# Mutating a minibinder against a Pseudomonas PD-(D/E)XK nuclease superfamily protein

Target sequence: MTILTDADNVTRIITADGYFEDNATSFFSLRAYSHFVEITEKALQKAIHLLEANPRFLQVGEDDITNMICVAMRMAGINVEHDSMEGGHADLVVKNVRYKWLAEAKIKDDSYDYGWLWDGFMQLTERYATNTAGNNRAGFLVYIKQPNSKRVMKRWQDRMSEAEGYRFSFADSDFPLSFKSTHEHTRSGENCDVTHFSLSAYFQPVV

Starting binder sequence: NFKRQARQFLRYLMQMDEAFREFVREIEENDFSDEEIERKKRELKRRLKDMYIDFARRINEQIAEERRRR

Folding the sequences together gives this model.
């Protein structure tokens, strides 16, 4: 078995052909917050799809997977950094001259319960403490290192719905195994909108 | 061993990222014609593809060697 057939998807995203077909870099000139977020989330999902094609390369820690995502997104023309110090220690920071989008990432495997994901989600939403009209959307990335990513994402959503002191509304996402959540930020009263992304990183090597 | 291959993949991605950033910087710092920009795009594509082919060859050789030892 070789990785050449698996690599065609990697090549499409990373090569200059894939980059110049998907989105020429008008990113810095965007004047609508919703469009800025839409382009950001689409680029993130493409990076996820690229990495999921070869899970043997994902047997590393959370920071390394996040770096791989950042590289893939940056080659798609997105201004993204890992471990930026802006407003704290966000795993992912995407910005242009007007807007900023933050994301937090957490590994989920059999050794972690959903409380671990909840702690990460709380870190993310606390960093958006003021949630203004041009800064109220964020991402939450679940790096899944156990079987059945669909079940993991459904159980995560169930865990959120059971959280005391929170009232979430949930919506479907156009992205695979993903969903959206909305809740009222306790300090500002503004909505905090989060897209929850799934990255299937489970790998069972064959003998 | 899979951790080594994953770090090799990350290093490959970072090399591509550096090459791409150099290309963008060069285009932004100069007043190239459209034809010259297209030629530089083709050069970048070749360079990125060569980096990928080298990475994939090294990984495939490692996989093949692992299978022969088993």
């Amino acid at each position: 078995m070789t990785i050449l057939t698996d690599a065609d998807n990697v090549t499409r995203i990373i090569t200059a052909d894939g980059y110049f077909e998907d989105n020429a870099t008008s990113f810095f000139s965007l004047r609508a917050y919703s469009h800025f977020v839409e382009i950001t989330e689409k680029a993130l999902q493409k990076a996820i799809h690229l990495l999921e094609a070869n899970p043997r390369f994902l047997q590393v820690g959370e920071d390394d997977i996040t770096n791989m995502i950042c590289v893939a997104m940056r080659m798609a023309g997105i201004n993204v950094e890992h471990d930026s110090m802006e407003g704290g220690h966000a795993d992912l920071v995407v910005k242009n001259v007007r807007y900023k989008w933050l994301a937090e990432a957490k590994i989920k495997d059999d050794s972690y319960d959903y409380g671990w994901l909840w702690d990460g989600f709380m870190q993310l939403t606390e960093r958006y403490a003021t949630n203004t009209a041009g800064n109220n959307r964020a991402g939450f990335l679940v790096y899944i290192k156990q079987p059945n990513s669909k079940r993991v994402m459904k159980r995560w959503q169930d865990r959120m719905s059971e959280a005391e002191g929170y009232r979430f509304s949930f919506a479907d996402s156009d992205f695979p195994l993903s969903f959206k959540s909305t809740h009222e930020h306790t300090r500002s009263g503004e909505n905090c909108d989060v897209t929850h992304f799934s990255l299937s990183a489970y790998f069972q090597p064959v003998v | 061993n899979f951790k080594r291959q994953a770090r090799q993949f990350l290093r490959y991605l970072m090399q591509m990222d550096e090459a791409f950033r150099e290309f963008v910087r060069e285009i932004e710092e100069n007043d190239f014609s459209d034809e010259e920009i297209e030629r530089k795009k083709r050069e970048l594509k070749r360079r990125l593809k060569d980096m990928y082919i080298d990475f994939a060859r090294r990984i495939n050789e490692q996989i093949a060697e692992e299978r022969r030892r088993r």

The site on this PD-(D/E)XK nuclease superfamily protein was mostly helical. Target Phe57, Met68, Val71 and Met75 formed a hydrophobic stretch, bordered by Arg56 and Arg74, with Phe20 and Phe203 contributed by loops. The 70-residue binder had two helices. Helix 1 ran along the hydrophobic stretch, while helix 2 met target Phe57 and residues near the target's N-terminus. All structures and binding effects here were predicted, and none was measured.

## The ends of the helices

In trial 1, p.Phe2Ile was computed to be about neutral, so the starting design remained the incumbent, the best design so far. Binder Phe2 had rested against target Arg56, Gln59, Phe203 and Pro205, and isoleucine kept all but Pro205. Binder Gln5 also lost target Phe57, and binder Phe20 lost target Tyr19. A smaller hydrophobic side chain apparently sufficed.

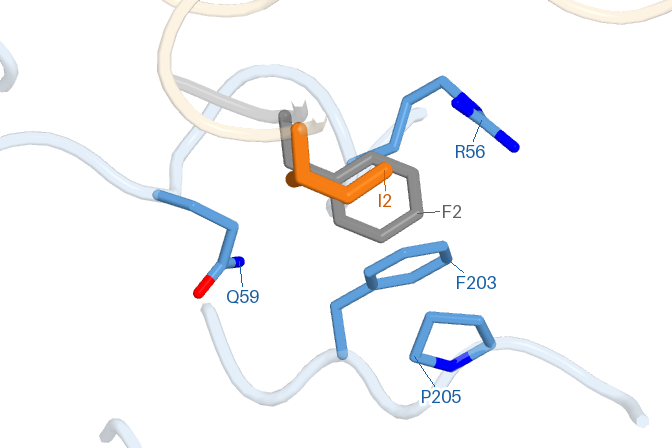
The p.Phe2Ile mutation, with the old side chain in gray, the new one in orange, and target Arg56, Gln59, Phe203 and Pro205 in blue. These views use one predicted model apiece and draw its polar contacts as dashes; the text follows the consensus of the predictions, so the two can differ.

Trial 2, p.Asn60Arg, was expected to give a far weaker binder. Asn60 of binder helix 2 had lain against target Thr2, whereas the variant could not be placed with confidence. A long, charged side chain may have fitted poorly beside the target's N-terminus.

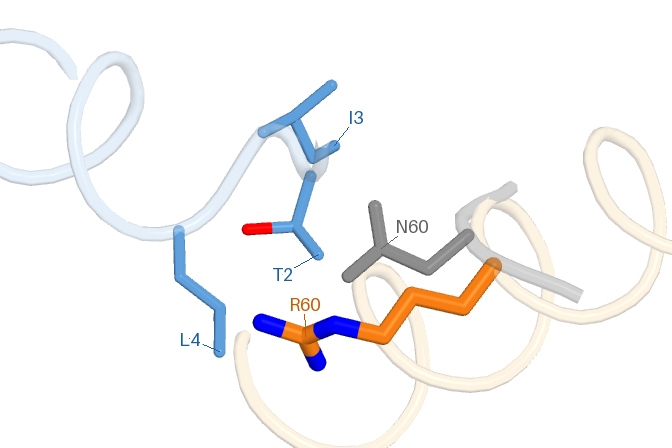
The p.Asn60Arg variant laid onto the earlier pose, beside target Thr2, Ile3 and Leu4.

## The hydrophobic face and helix 2

With p.Phe20Ile in trial 3, the design was predicted to bind more tightly and became the incumbent. Binder Phe20 had touched target Tyr19 and Met75, and isoleucine kept only Met75. The pose shifted: binder Asp17 reached target Met75, while binder Leu10 and Arg21 stopped packing against target Asp64 and Arg74, respectively. The smaller side chain may have let helix 1 settle more comfortably.

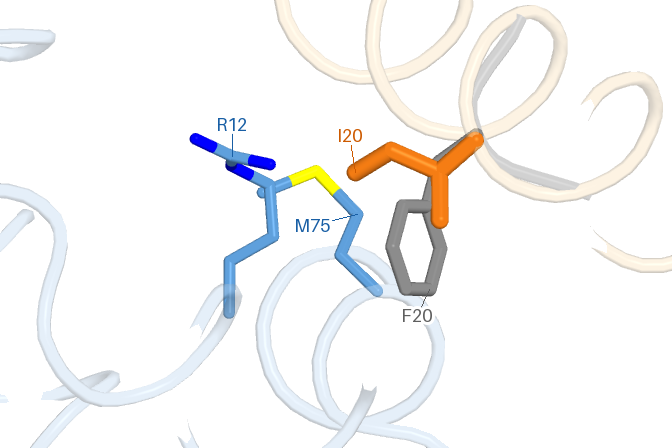
The p.Phe20Ile mutation near target Arg12 and Met75, with the old binder laid onto the new pose.

Trial 4 introduced p.Leu44Ala, which was computed to be highly unfavorable. Binder Leu44, in helix 2, had made no consistent target contact, yet the variant had no reliable pose. Interface contacts did not explain this, though the leucine may have helped hold the two binder helices together.

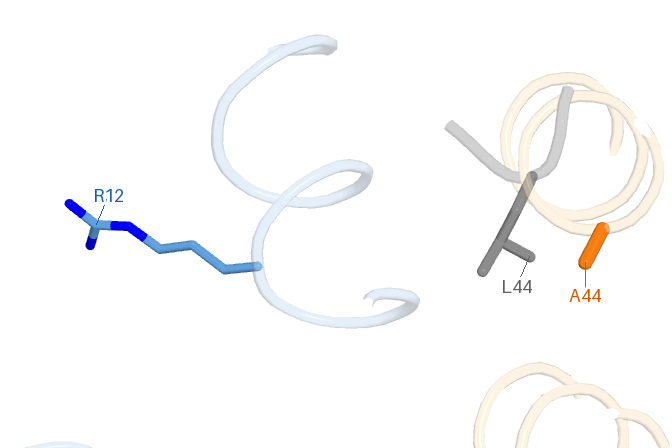
The p.Leu44Ala mutation, shown with target Arg12.

The trial 5 variant, p.Ala6Leu/p.Tyr52Leu, was predicted to bind far more weakly. In the incumbent, binder Ala6 sat against target Phe57 and Val60, and binder Tyr52 against target Leu4. No dependable arrangement emerged with the two leucines. Crowding at position 6 and loss of the aromatic ring at 52 were both plausible causes, which this trial could not separate.

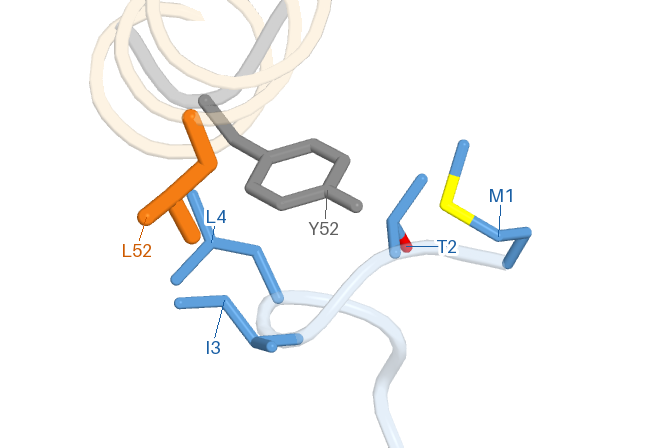
The p.Tyr52Leu mutation laid onto the earlier pose, near target Met1, Thr2, Ile3 and Leu4.

In trial 6, p.Phe2Leu/p.Ile20Phe was expected to make a weaker binder. Binder Leu2 kept all of the phenylalanine's partners, and the restored binder Phe20 still met target Met75. The contact changes at binder Leu10, Asp17 and Arg21 from trial 3 were reversed, and binder Gln5 lost target Phe57. Given that earlier trial, the return to phenylalanine at position 20 was the likelier cause.

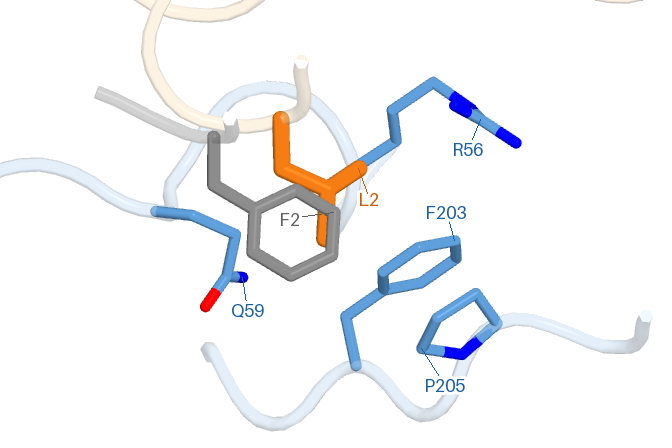
The p.Phe2Leu mutation among target Arg56, Gln59, Phe203 and Pro205.

Trial 7, p.Ile59Leu, was computed to be strongly unfavorable. Binder Ile59 had leaned on target Phe57 from helix 2, and with leucine the binder's placement became uncertain. The two side chains have the same size but branch at different carbons, so shape may have mattered beyond hydrophobicity.

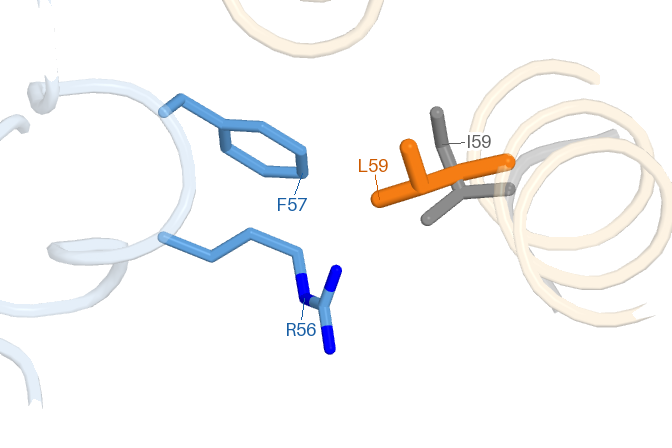
The p.Ile59Leu variant laid onto the earlier pose, next to target Arg56 and Phe57.

Carrying p.Lys45Ala/p.Tyr52Leu, the trial 8 design was predicted to bind much more weakly. Binder Lys45 had no persistent target partner in the incumbent, while binder Tyr52 touched target Leu4. The variant yielded no trustworthy pose. Sharing p.Tyr52Leu with trial 5 cast suspicion on that mutation, although neither trial isolated it.

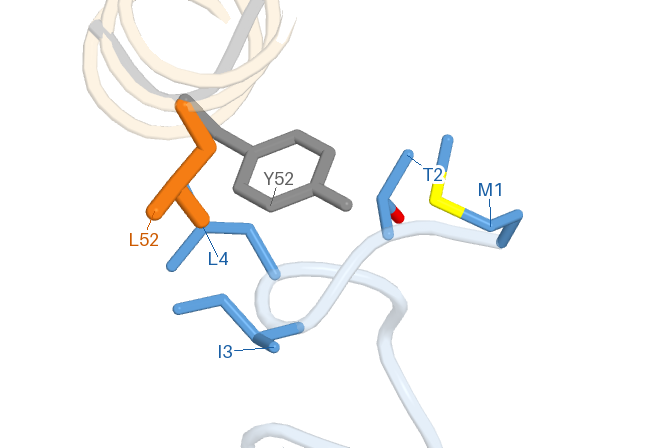
Target residues Met1 to Leu4 and p.Tyr52Leu, with the variant laid onto the earlier pose.

Trial 9 combined p.Phe23Ile/p.Tyr52Thr and was expected to give a far weaker binder. Binder position 23 lost its hold on target Phe20, and position 52 traded target Leu4 for Ile14 as the pose moved. Binder Arg21 gained a salt bridge to target Glu81, and binder Leu10 and Ala56 reached target Asp64 and Ala7, while binder Asp17 left target Met75. The new contacts apparently could not make up for removing the two aromatic rings.

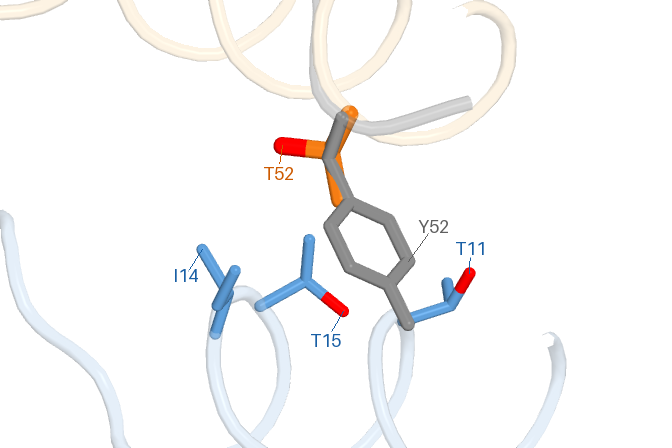
The p.Tyr52Thr mutation near target Thr11, Ile14 and Thr15, with the old binder laid onto the new pose.

## Around target Met75 and Phe20

In trial 10, p.Asp17Leu was computed to be highly favorable, and it joined p.Phe20Ile in the incumbent. Binder Asp17 had formed a salt bridge with target Arg74 in the starting design, but after trial 3 it touched only Met75. Leucine lay against target Val71, Arg74 and Met75. Burying a carboxylate is costly because it must shed water, so a nonpolar side chain probably suited this patch better, including the aliphatic stem of the arginine.

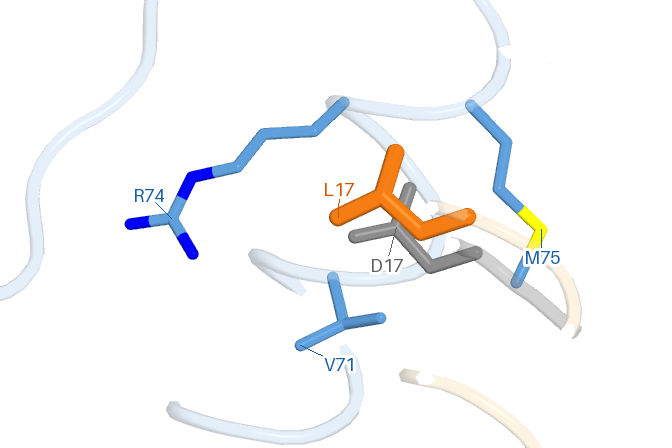
The p.Asp17Leu mutation with target Val71, Arg74 and Met75.

The p.Phe23Asp variant of trial 11 was predicted to bind more weakly than this new incumbent. Binder Phe23 had rested on target Phe20, and aspartate found no lasting partner. As with isoleucine in trial 9, the contact disappeared with the ring, suggesting that a large aromatic side chain was useful for reaching this loop.

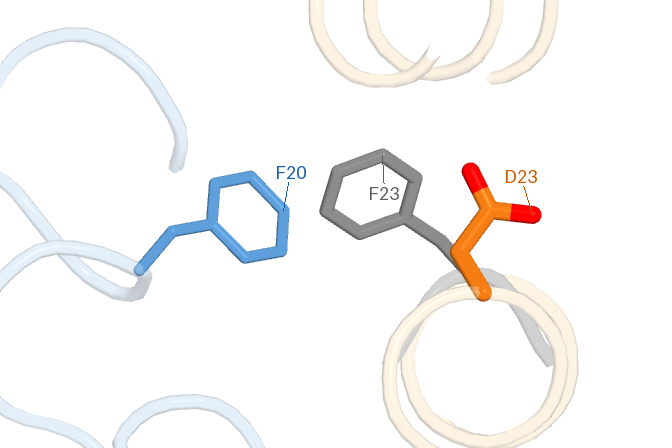
The p.Phe23Asp mutation beside target Phe20.

## The rim and the length of helix 1

Trial 12, p.Phe2Leu/p.Arg39Glu, left predicted binding about unchanged and was not carried forward. Binder Leu2 kept target Arg56, Gln59 and Phe203 but missed Pro205. Neither residue at binder position 39 engaged the target consistently, which may be why the charge reversal was tolerated. The result also fitted position 20 having caused the decline in trial 6.

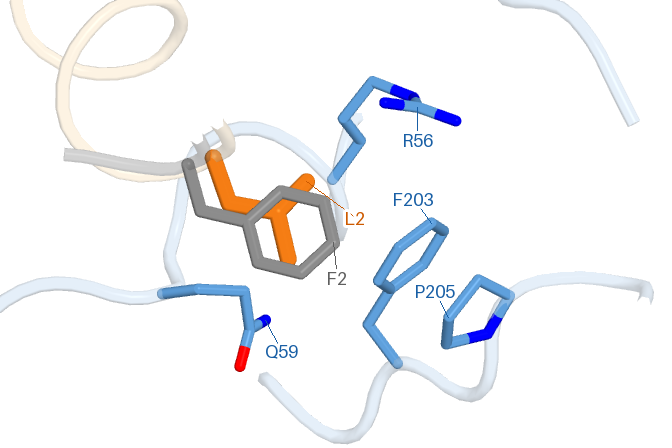
Target Arg56, Gln59, Phe203 and Pro205 around p.Phe2Leu.

In trial 13, p.Phe23Tyr was computed to be roughly neutral, and the incumbent stayed. Tyrosine preserved the contact with target Phe20, although binder Met16 lost target Met75. The ring seemed to be the useful feature, with no evident benefit from the hydroxyl.

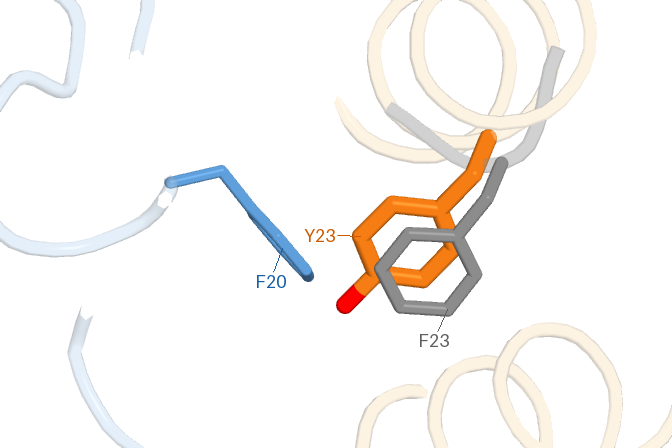
The p.Phe23Tyr mutation next to target Phe20.

With p.Lys41Arg, the trial 14 design was expected to bind about as well as the incumbent and was not kept. Binder Lys41 had no regular partner in the incumbent, whereas arginine lay against target Glu21 and formed a salt bridge with it. Exposed ion pairs often add little because water competes for both charges, which may have applied here.

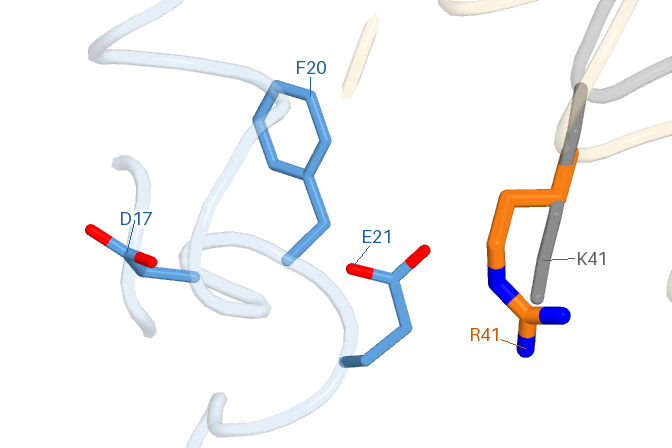
The p.Lys41Arg mutation with target Asp17, Phe20 and Glu21.

Trial 15, p.Phe2Ser/p.Leu17His, was computed to be unfavorable. Binder Ser2 only grazed target Gln59, and binder His17 kept target Arg74 and Met75 but lost Val71. Binder Gln5 lost its hydrogen bond to target Arg56, and binder Ala6 left target Phe57. In exchange, binder Leu10 and Lys41 reached target Asn67 and Glu21, and binder Arg21 no longer sat near the like charge of target Arg74. Both mutations put polar groups at hydrophobic contacts, so either could have contributed.

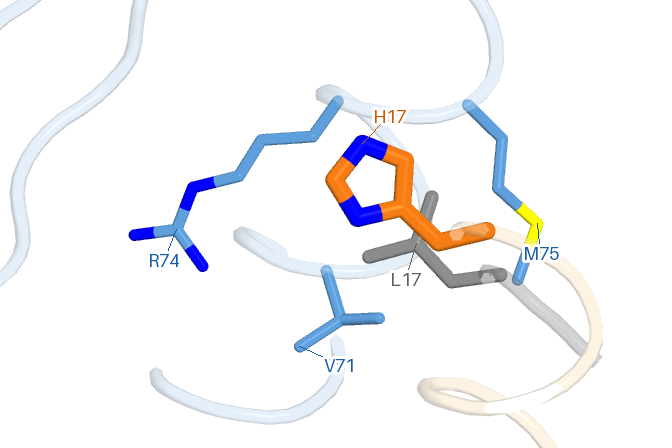
The p.Leu17His mutation beside target Val71, Arg74 and Met75.

In trial 16, the p.Leu10Met/p.Val24Arg variant was predicted to bind more tightly and became the incumbent. Binder Leu10 had touched only target Met68, while the longer, flexible methionine also reached Asn67 and Val71. Binder Val24 had just brushed target Phe20, whereas arginine hydrogen-bonded to the backbone of target Arg74 and Met75. These lay near the C-terminal end of a helix, where free carbonyls tend to suit a positive donor. On helix 2, binder Leu48 gained target Phe20, and binder Lys49 and Tyr52 gained target Thr11. Neither mutation was tried alone, so the gain belonged to the pair.

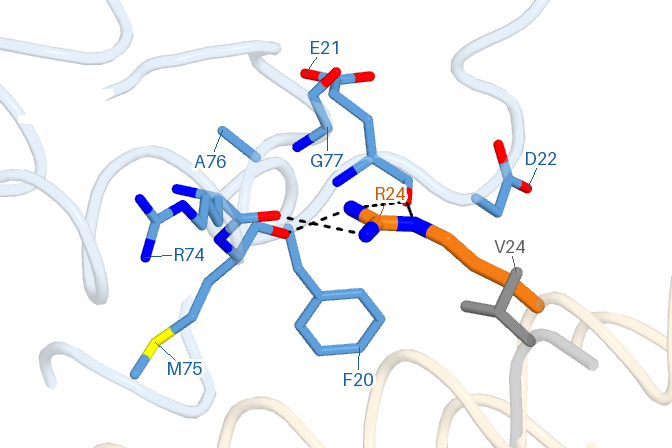
The p.Val24Arg mutation with target Phe20 to Asp22 and Arg74 to Gly77.

## The whole interface

The best design overall carried p.Leu10Met/p.Asp17Leu/p.Phe20Ile/p.Val24Arg. It was expected to be a far stronger binder than the starting design, and its interface was modelled with confidence.

Final binder sequence: NFKRQARQFMRYLMQMLEAIREFRREIEENDFSDEEIERKKRELKRRLKDMYIDFARRINEQIAEERRRR

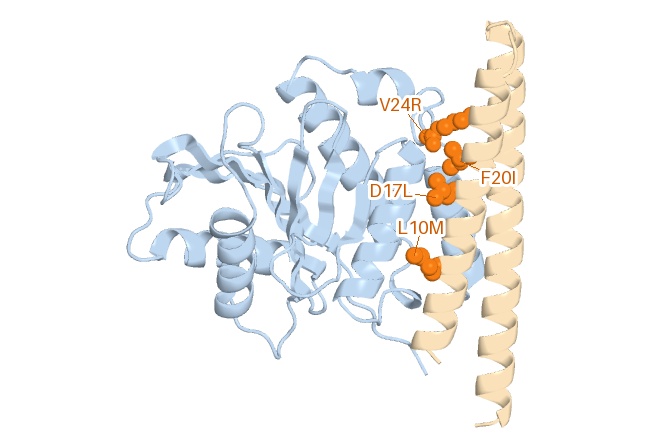
The whole final complex, with the target in pale blue, the binder in pale orange and side chains that differ from the start as orange spheres.

The predictions favored a nonpolar face on helix 1 over target Met68, Val71 and Met75. The clearest preferences were leucine over aspartate at binder position 17 and isoleucine over phenylalanine at 20. Binder Met10 and Arg24 were favored together, one extending the packing and the other bonding to the target backbone. Binder position 23 did best with phenylalanine or tyrosine against target Phe20, while position 2 accepted phenylalanine, isoleucine or leucine.

On helix 2, the predictions favored keeping binder Ile59 against target Phe57, binder Asn60 by the target's N-terminus, and binder Leu44 despite its lack of a target partner. Binder Tyr52, which ended up against target Ala7, Val10 and Thr11 with a hydrogen bond to Asn54, also looked worth keeping, though it was only replaced alongside other mutations. The changes to avoid were alanine at 44, leucine at 59, arginine at 60, aspartate at 23, and polar residues at 2 and 17 together.